The target is a protein containing a pyruvate kinase C-terminal domain. Its binding site combines helices rich in charged side chains with glycine-containing loops and a few strand residues.

Target sequence: MGVERTTLYFDEPGQQHTDETLRAARRRAEELGIRDIVVASTRGETGVKAVEVFDGYNVVVVTHATGFREPGAQELSEEVAERIRGGGGKVLTATHVFAGAARAIRRKFETATPVEVIAQTLRLFGQGTKVCVEIVAMAADAGLIPVDRDVIAIAGTGRGADTALVIKPAHASRLFEMAVREIIAKPRG

The starting design was an 84-residue minibinder: MPGMSPGNRREAEGLIRRLWEKGRDTNDQEIIDAAHYIAELLRHAAVDAELRRLIRIDAHDLALMDPYARPLAREVRRLVRRLS

Backbone model:
């Protein structure tokens, strides 16, 4: 017997959907008893909102890796990071699993890498879907979420959020043990 | 920017600003990396064929990963062709 679930589809992607995405994700977290939330937030704005919406939850805010523009430079200010931590959230800054070394190999050898094919395949379901899968693996590898229960991942096409998924997590080295169980919200595409 | 005509320099500076803005407007590390990498390499692209090669790779990938960046990527590729 199947179970019907409603998905929130947006006609256009974008940060204007952030509050609605967060609220839909919060409602589904309550319905499923999910306590672990992973949110993409390069500059921290979505992260600050998420720790407020998910007060009392385990909220992991994943940022852009340090050092791209200049050695040691980071887009997330320490002031915003402290606001996230003050709200009970955790900040994760690390190499993104579909970037990093794969980009170096692509550039050095001018070849597509399997990791880039995975990332592009996930983008068939929207940019936020690719980011959600990516940040869950990062959070699992950082030891910030368990891998034995479902989490909700939240990300967007650009700034903010327009995508929320229920995910069975996995470590990056076991990526294909991950499952996207539900799509709570996404742009139609 | 060594080796650039004044016209090409003005175009490159405009593209660099737009590439930085693209990278700040997304949470996707791959898109951010491609956009910002191109922006940094453009500064010396007129005098370094290896940088032009790298820019072509990342401009292609930027357009593939982000359809909204296709016009920007096209302009980057056009400039790099003129510098070649």
């Amino acid at each position: 017997m199947g179970v019907e679930r409603t998905t929130l589809y947006f006609d256009e992607p974008g940060q204007q959907h952030t509050d609605e995405t967060l609220r839909a994700a919060r409602r589904r977290a309550e319905e499923l008893g999910i306590r672990d939330i992973v949110v993409a937030s390069t500059r921290g704005e979505t992260g600050v909102k998420a720790v407020e919406v998910f007060d009392g939850y385990n909220v992991v805010v994943v940022t852009h890796a340090t050092g791209f523009r200049e050695p040691g430079a980071q887009e997330l200010s320490e002031e915003v990071a402290e606001r996230i931590r003050g709200g009970g959230g955790k900040v994760l800054t690390a190499t993104h699993v579909f970037a990093g070394a794969a980009r170096a190999i692509r550039r050095k050898f001018e070849t597509a890498t399997p990791v880039e094919v995975i990332a592009q395949t996930l983008r068939l379901f929207g940019q936020g879907t690719k980011v959600c899968v990516e940040i869950v693996a990062m959070a699992a590898d950082a030891g910030l979420i368990p891998v034995d229960r479902d989490v909700i991942a939240i990300a967007g096409t650009g700034r903010g959020a327009d995508t929320a998924l229920v995910i069975k997590p996995a470590h990056a080295s076991r990526l294909f043990e991950m499952a996207v169980r539900e799509i709570i919200a996404k742009p139609r595409g | 920017m060594p080796g650039m005509s004044p016209g090409n320099r003005r175009e490159a500076e405009g593209l660099i600003r737009r590439l930085w803005e693209k990278g700040r407007d997304t949470n996707d590390q791959e898109i951010i990396d491609a956009a910002h990498y191109i922006a940094e390499l453009l500064r010396h692209a007129a005098v370094d064929a290896e940088l032009r090669r790298l820019i072509r790779i990342d401009a292609h990938d930027l357009a593939l990963m982000d359809p909204y960046a296709r016009p920007l990527a096209r302009e980057v590729r056009r400039l790099v062709r003129r510098l070649s």

All structures and effects described here were computed, not measured. Each mutant was compared with the parent, the best design up to that point. Mutated residues always belong to the binder, and their contact partners to the target.

The first mutation was Arg24Ala, in the binder's first helix. Arg24 made a backbone hydrogen bond to Arg159, but its positive side chain lay close to both that residue and Arg43. Computed binding went up, and this mutant became the parent. Alanine kept the backbone bond, suggesting that a small, neutral residue suited the space beside the two arginines.

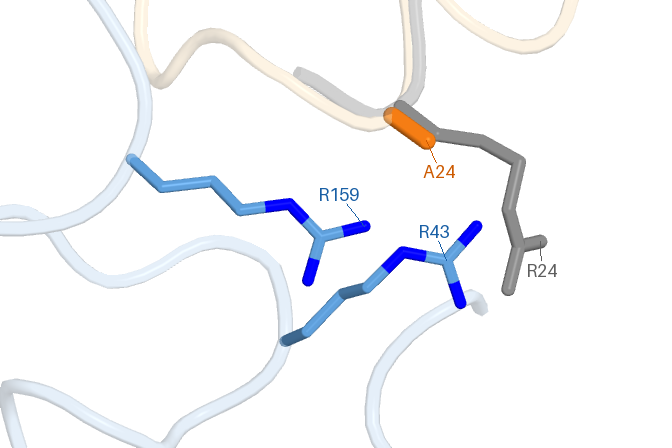
Arg24Ala beside target Arg43 and Arg159, with the old side chain in gray, the new one in orange and target residues in blue. These views use one predicted model apiece and draw its polar contacts as dashes; some don't hold up in repeat predictions, and the text doesn't count them.

Next came His36Tyr in the second helix, together with Leu54Lys in the third. His36 had rested against Phe68, and Leu54 against Arg107. The mutant ranked better, and both mutations were carried forward. Tyr36 reached Arg69 as well as Phe68, while Lys54 had no lasting partner. The broader aromatic contact may have helped, but neither mutation was tried alone.

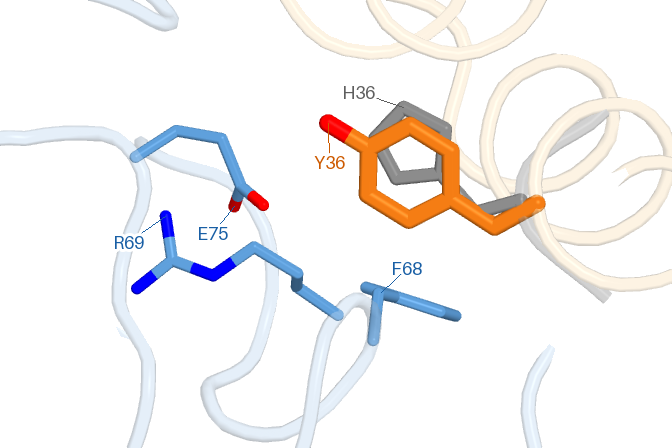
His36Tyr with target Phe68, Arg69 and Glu75.

Asn27Phe was paired with Ile32Lys. Asn27, in the loop between the first two helices, touched Ala40 and Val131 and hydrogen-bonded to Thr42 and the Gly156 backbone. Ile32 lay against His64, Phe68 and Glu75. Predicted affinity was lower. Phenylalanine touched many more residues and lysine formed a salt bridge with Glu75, but these gains perhaps could not offset the lost asparagine hydrogen bonds.

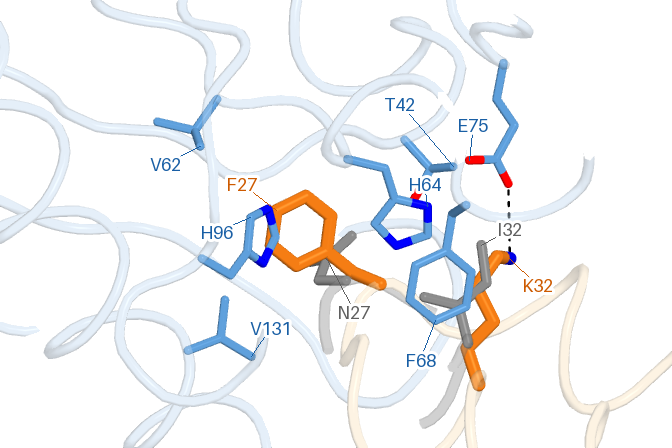
Asn27Phe and Ile32Lys among target Thr42, His64, Phe68, Glu75, His96 and Val131.

Asp28Arg and Asp66Leu changed two loop aspartates. Asp28 formed salt bridges with Arg123 and Lys130, whereas Asp66 only grazed Gln127. The mutant ranked far lower, and its position on the target could not be predicted reliably. Placing a positive charge beside two others was the likelier problem, though the leucine may have contributed.

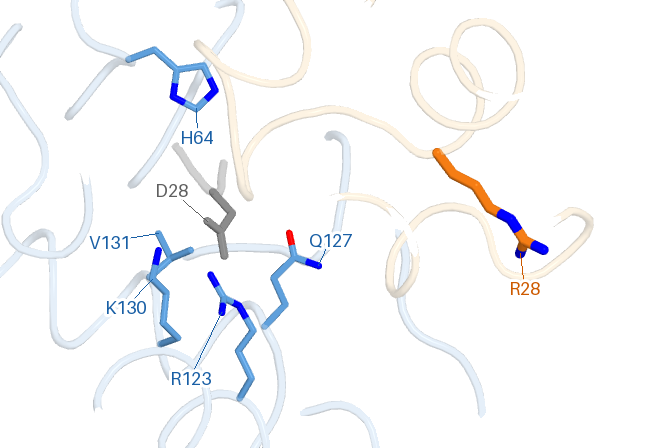
Asp28Arg, overlaid on the parent's pose, near target Arg123, Gln127, Lys130 and Val131.

Ala24Arg restored the original residue at a position whose backbone now hydrogen-bonded to Arg43. Computed binding went down. The arginine again sat near Arg43 and Arg159, and the backbone bond was gone, consistent with a long, positive side chain fitting poorly here.

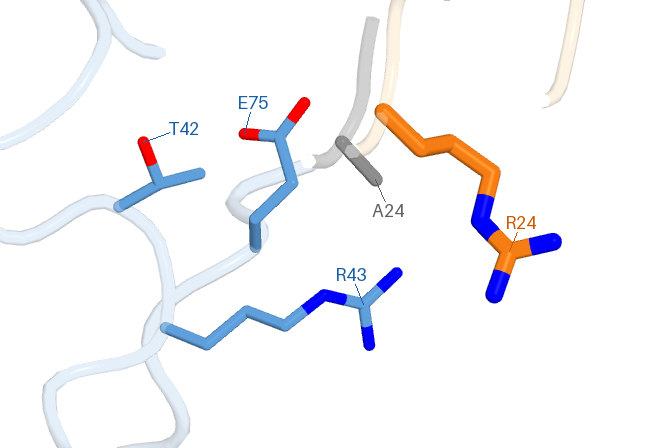
Ala24Arg with target Thr42, Arg43 and Glu75.

Gln29Met altered a second-helix residue that touched Phe68, His96 and Ala99 and hydrogen-bonded to the His96 backbone. This mutant ranked worse. Methionine still found neighbors, including His64 and Ala65, but could not make that bond. The binder's Thr26 and Asn27 also lost their bonds to Thr42, so the glutamine may have helped seat the adjoining loop.

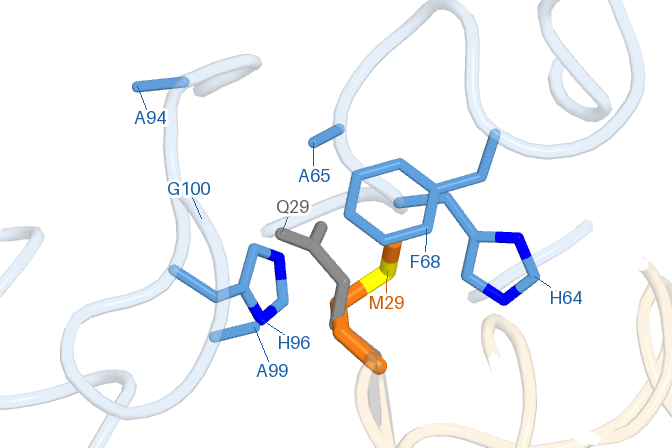
Gln29Met near target His64, Ala65, Phe68, His96 and Ala99.

One turn along the helix came Asp33Tyr. The aspartate touched Phe68, formed salt bridges with Arg103 and Arg107, and made a backbone hydrogen bond to the latter. The mutation was predicted to be highly damaging. Tyrosine kept the backbone bond and added contact with Ala99, but both salt bridges vanished. The arginine pair apparently needed a negative partner.

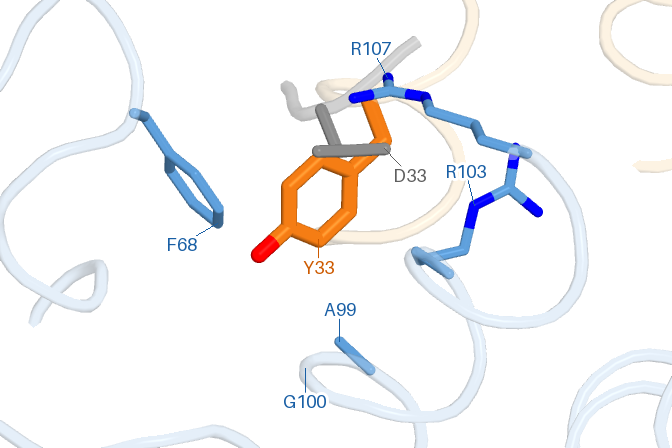
Asp33Tyr with target Phe68, Ala99, Arg103 and Arg107.

Asp33Pro replaced the same arginine-bridging aspartate. Predicted affinity was much lower, and no dependable model of the complex emerged. Proline carries no charge and lacks the backbone NH that a helix relies on, so it may have disturbed both the interface and the fold.

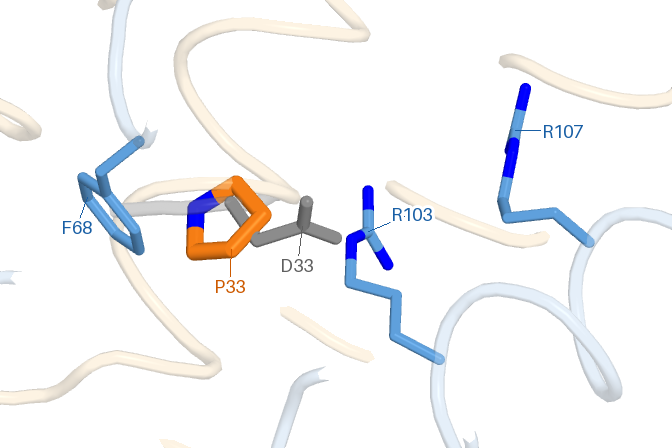
Asp33Pro near target Phe68, Arg103 and Arg107.

Thr26Ser removed a methyl group from a loop residue that hydrogen-bonded to Gln127 and, through its backbone, to Thr42 and His64. The mutant ranked lower. Serine preserved the backbone bonds but missed Gln127. Threonine's branch may have held the hydroxyl in the orientation that bond required.

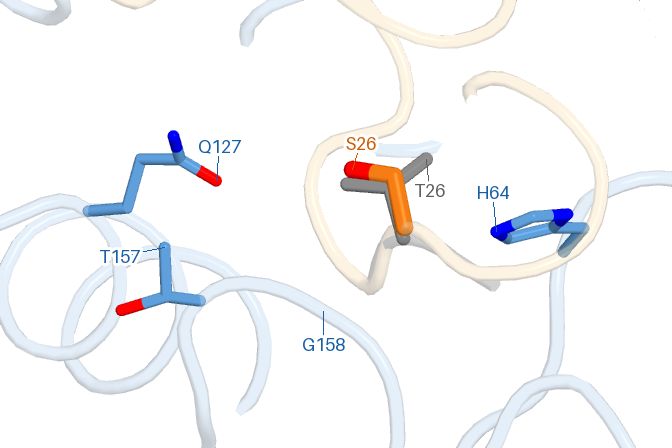
Thr26Ser with target His64, Gln127, Thr157 and Gly158.

Glu30Pro changed a residue early in the second helix. The glutamate lay against Phe98, Ala99 and Arg103 and formed salt bridges with Arg123 and Lys130, despite the nearby negative Glu116. Computed binding fell sharply. Proline retained only the Ala99 and Arg103 contacts, and several binder hydrogen bonds around Thr42 and Arg43 disappeared. Losing both charge and reach probably explained the drop.

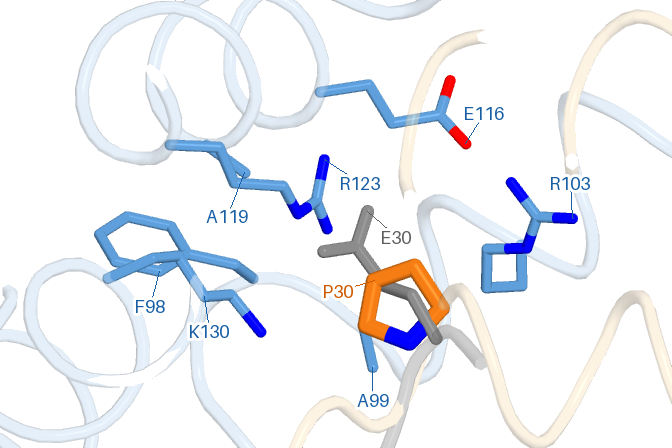
Glu30Pro among target Phe98, Ala99, Arg103, Glu116, Arg123 and Lys130.

Asp33Gln was combined with Arg53Met. Asp33 paired with Arg103 and Arg107, while Arg53, in the third helix, paired with Glu110. The mutant ranked far worse. Glutamine stayed against Phe68 and Arg103 without forming salt bridges, and methionine hardly reached Glu110. The result fitted a need for negative charge at position 33, although the two effects could not be separated.

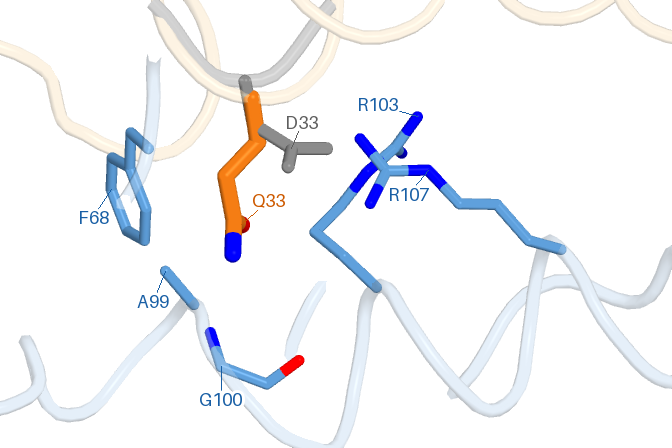
Asp33Gln with target Phe68, Ala99, Arg103 and Arg107.

Asn27Leu put a nonpolar side chain of similar size in place of the asparagine bonded to Thr42 and Gly156. Predicted affinity dropped. Leucine nestled among Ala40, Thr42, Thr63, His64 and His96 but made no hydrogen bonds. As with phenylalanine, the pocket seemed to value polar bonds over extra hydrophobic contact.

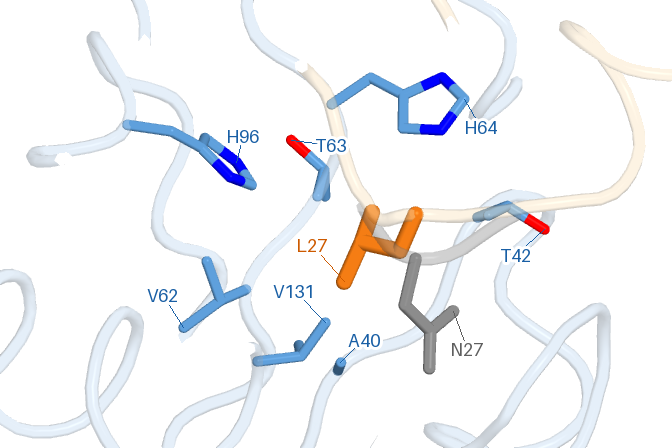
Asn27Leu among target Ala40, Thr42, Thr63, His64, His96 and Val131.

Tyr37Glu and Asp61His were made together. Tyr37, in the second helix, leaned on Arg107, and Asp61, in the third, formed a salt bridge with Arg106. The pair was predicted to be very damaging. Glu37 gained salt bridges with Arg103 and Arg107, while His61 merely touched Arg106. Losing the aromatic contact, the original salt bridge or both evidently outweighed the new charge pairs.

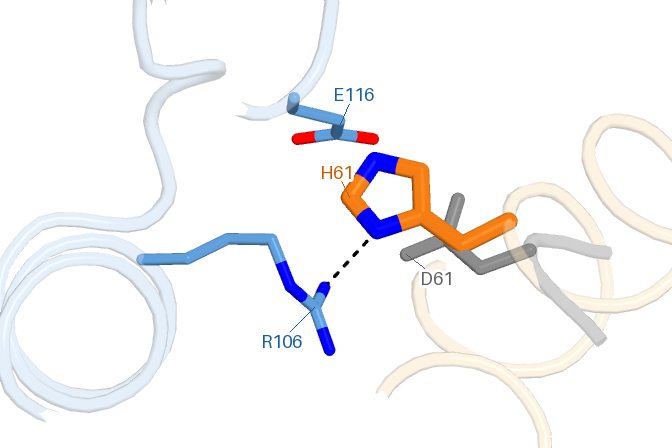
Asp61His beside target Arg106 and Glu116.

Met65Gln changed a third-helix residue that rested against Arg123. Computed binding went down steeply. Glutamine touched the same arginine, so the local contacts did not explain the size of the loss. Methionine may simply have been a better match for the arginine's nonpolar stem.

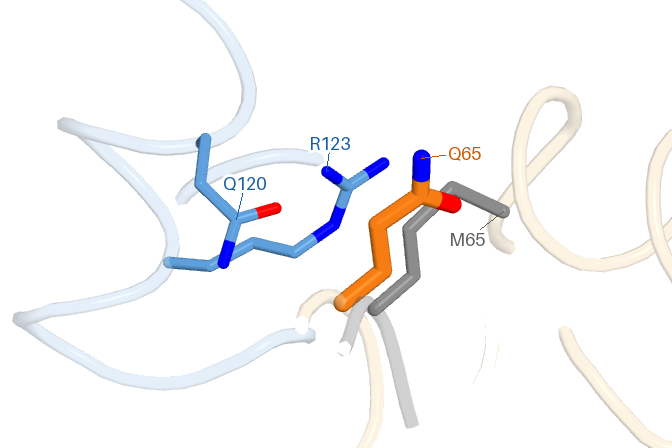
Met65Gln with target Gln120 and Arg123.

Ala24Asn introduced a polar side chain where alanine's backbone bonded to Arg43. The mutant ranked much lower. Asparagine made its own hydrogen bond to Arg43, but the binder's neighboring Asp25 lost its salt bridge to that arginine. Since asparagine is neutral, charge repulsion could not be the whole story at this position, and small size probably mattered too.

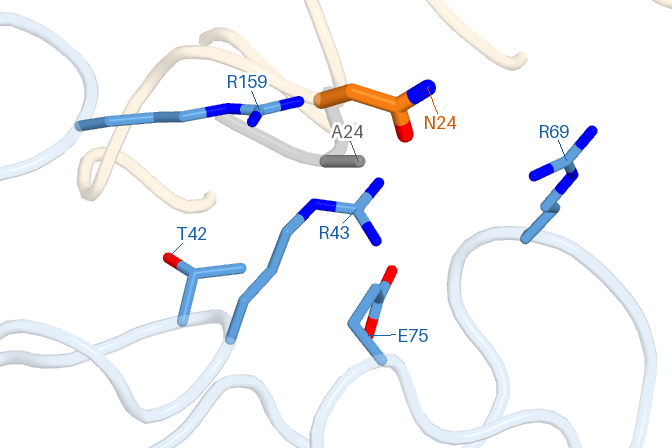
Ala24Asn near target Thr42, Arg43, Arg69 and Arg159.

Asn27Gln added one carbon to the side chain that touched Ala40 and Val131 and bonded to Thr42 and Gly156. Predicted affinity was higher, and this mutant became the parent. Glutamine gave up the Thr42 bond but reached Ala155 and hydrogen-bonded to the backbones of Gly156, Gly158 and Gly160. The longer amide seemed well placed to use the backbone groups that this glycine-rich loop leaves accessible.

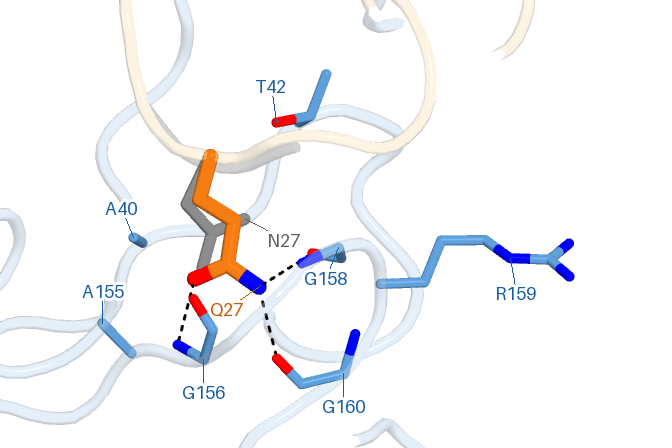
Asn27Gln with target Ala40, Thr42, Ala155, Gly156, Gly158 and Gly160.

Glu30Asp was paired with Leu41Asp, both in the second helix. Glu30 bridged Arg123 and Lys130 while touching Phe98, Ala99 and Arg103, and Leu41 had no consistent target contact. The mutant ranked worse. Asp30 paired with Arg103 instead of its former partners, and Asp41 paired with Arg107. The shorter acid may have been a poorer fit, though losing the leucine could also have unsettled the binder.

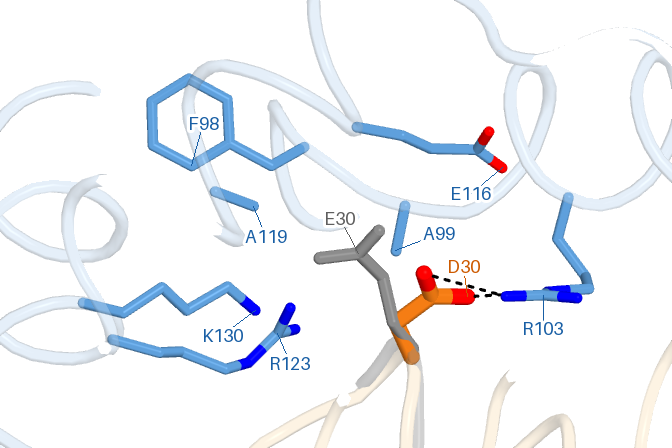
Glu30Asp near target Phe98, Ala99, Arg103, Arg123 and Lys130.

Another mutant combined Ala24Arg with Glu30Asp, changing the alanine bonded to Arg43 and the glutamate that spanned Phe98, Arg123 and Lys130. Computed binding declined. Arg24 pressed against the like-charged Arg43, while Asp30 kept both salt bridges this time but lost Phe98. Ala24Arg alone had ranked lower on an earlier parent, so the aspartate's share remained uncertain.

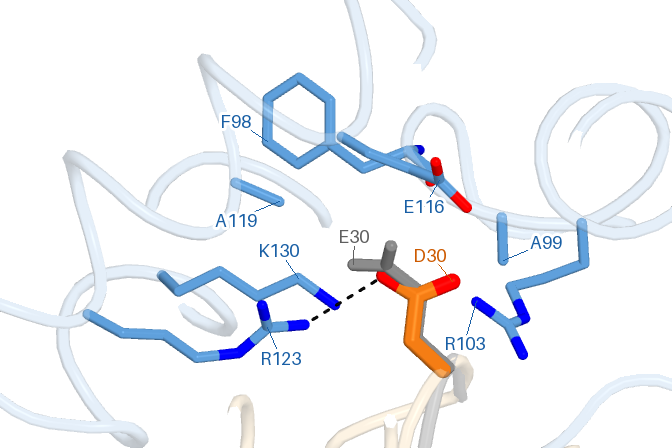
Glu30Asp with target Phe98, Ala99, Arg103, Glu116, Arg123 and Lys130.

The best design overall carried Arg24Ala, Asn27Gln, His36Tyr and Leu54Lys. It ranked far better than the starting design, and its interface was predicted with confidence.

Final sequence: MPGMSPGNRREAEGLIRRLWEKGADTQDQEIIDAAYYIAELLRHAAVDAELRRKIRIDAHDLALMDPYARPLAREVRRLVRRLS

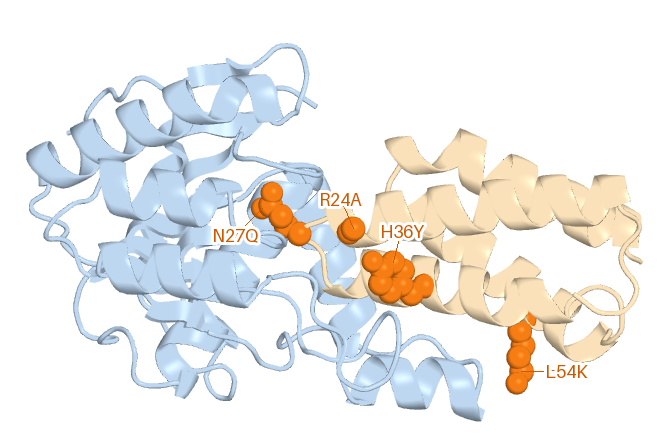
The final complex, with the target in pale blue, the binder in pale orange and side chains that differ from the start as orange spheres.

For this target, the predictions favored a binder that gripped through its first loop and the helices on either side. Acidic residues met the target's positive patches: Asp25 at Arg43 and Arg159, Asp28 and Glu30 at Arg123 and Lys130, and Asp33 at Arg103 and Arg107. Between those patches, the models preferred precise hydrogen bonding, with threonine at binder position 26, glutamine at 27 reaching the glycine-rich loop, and glutamine at 29 reaching His96.

They also favored a small alanine at binder position 24 and methionine at 65. Tyr36, Tyr37, Arg53 and Asp61 contributed contacts to the binder's final interface, but were changed only in pairs, so their individual value was less certain. The changes to avoid were larger side chains at 24, hydrophobic replacements at 27 or 29, proline at 30 or 33, and loss of the acids facing the target's arginines. Extra contacts or new salt bridges elsewhere did not make up for those changes in the predictions.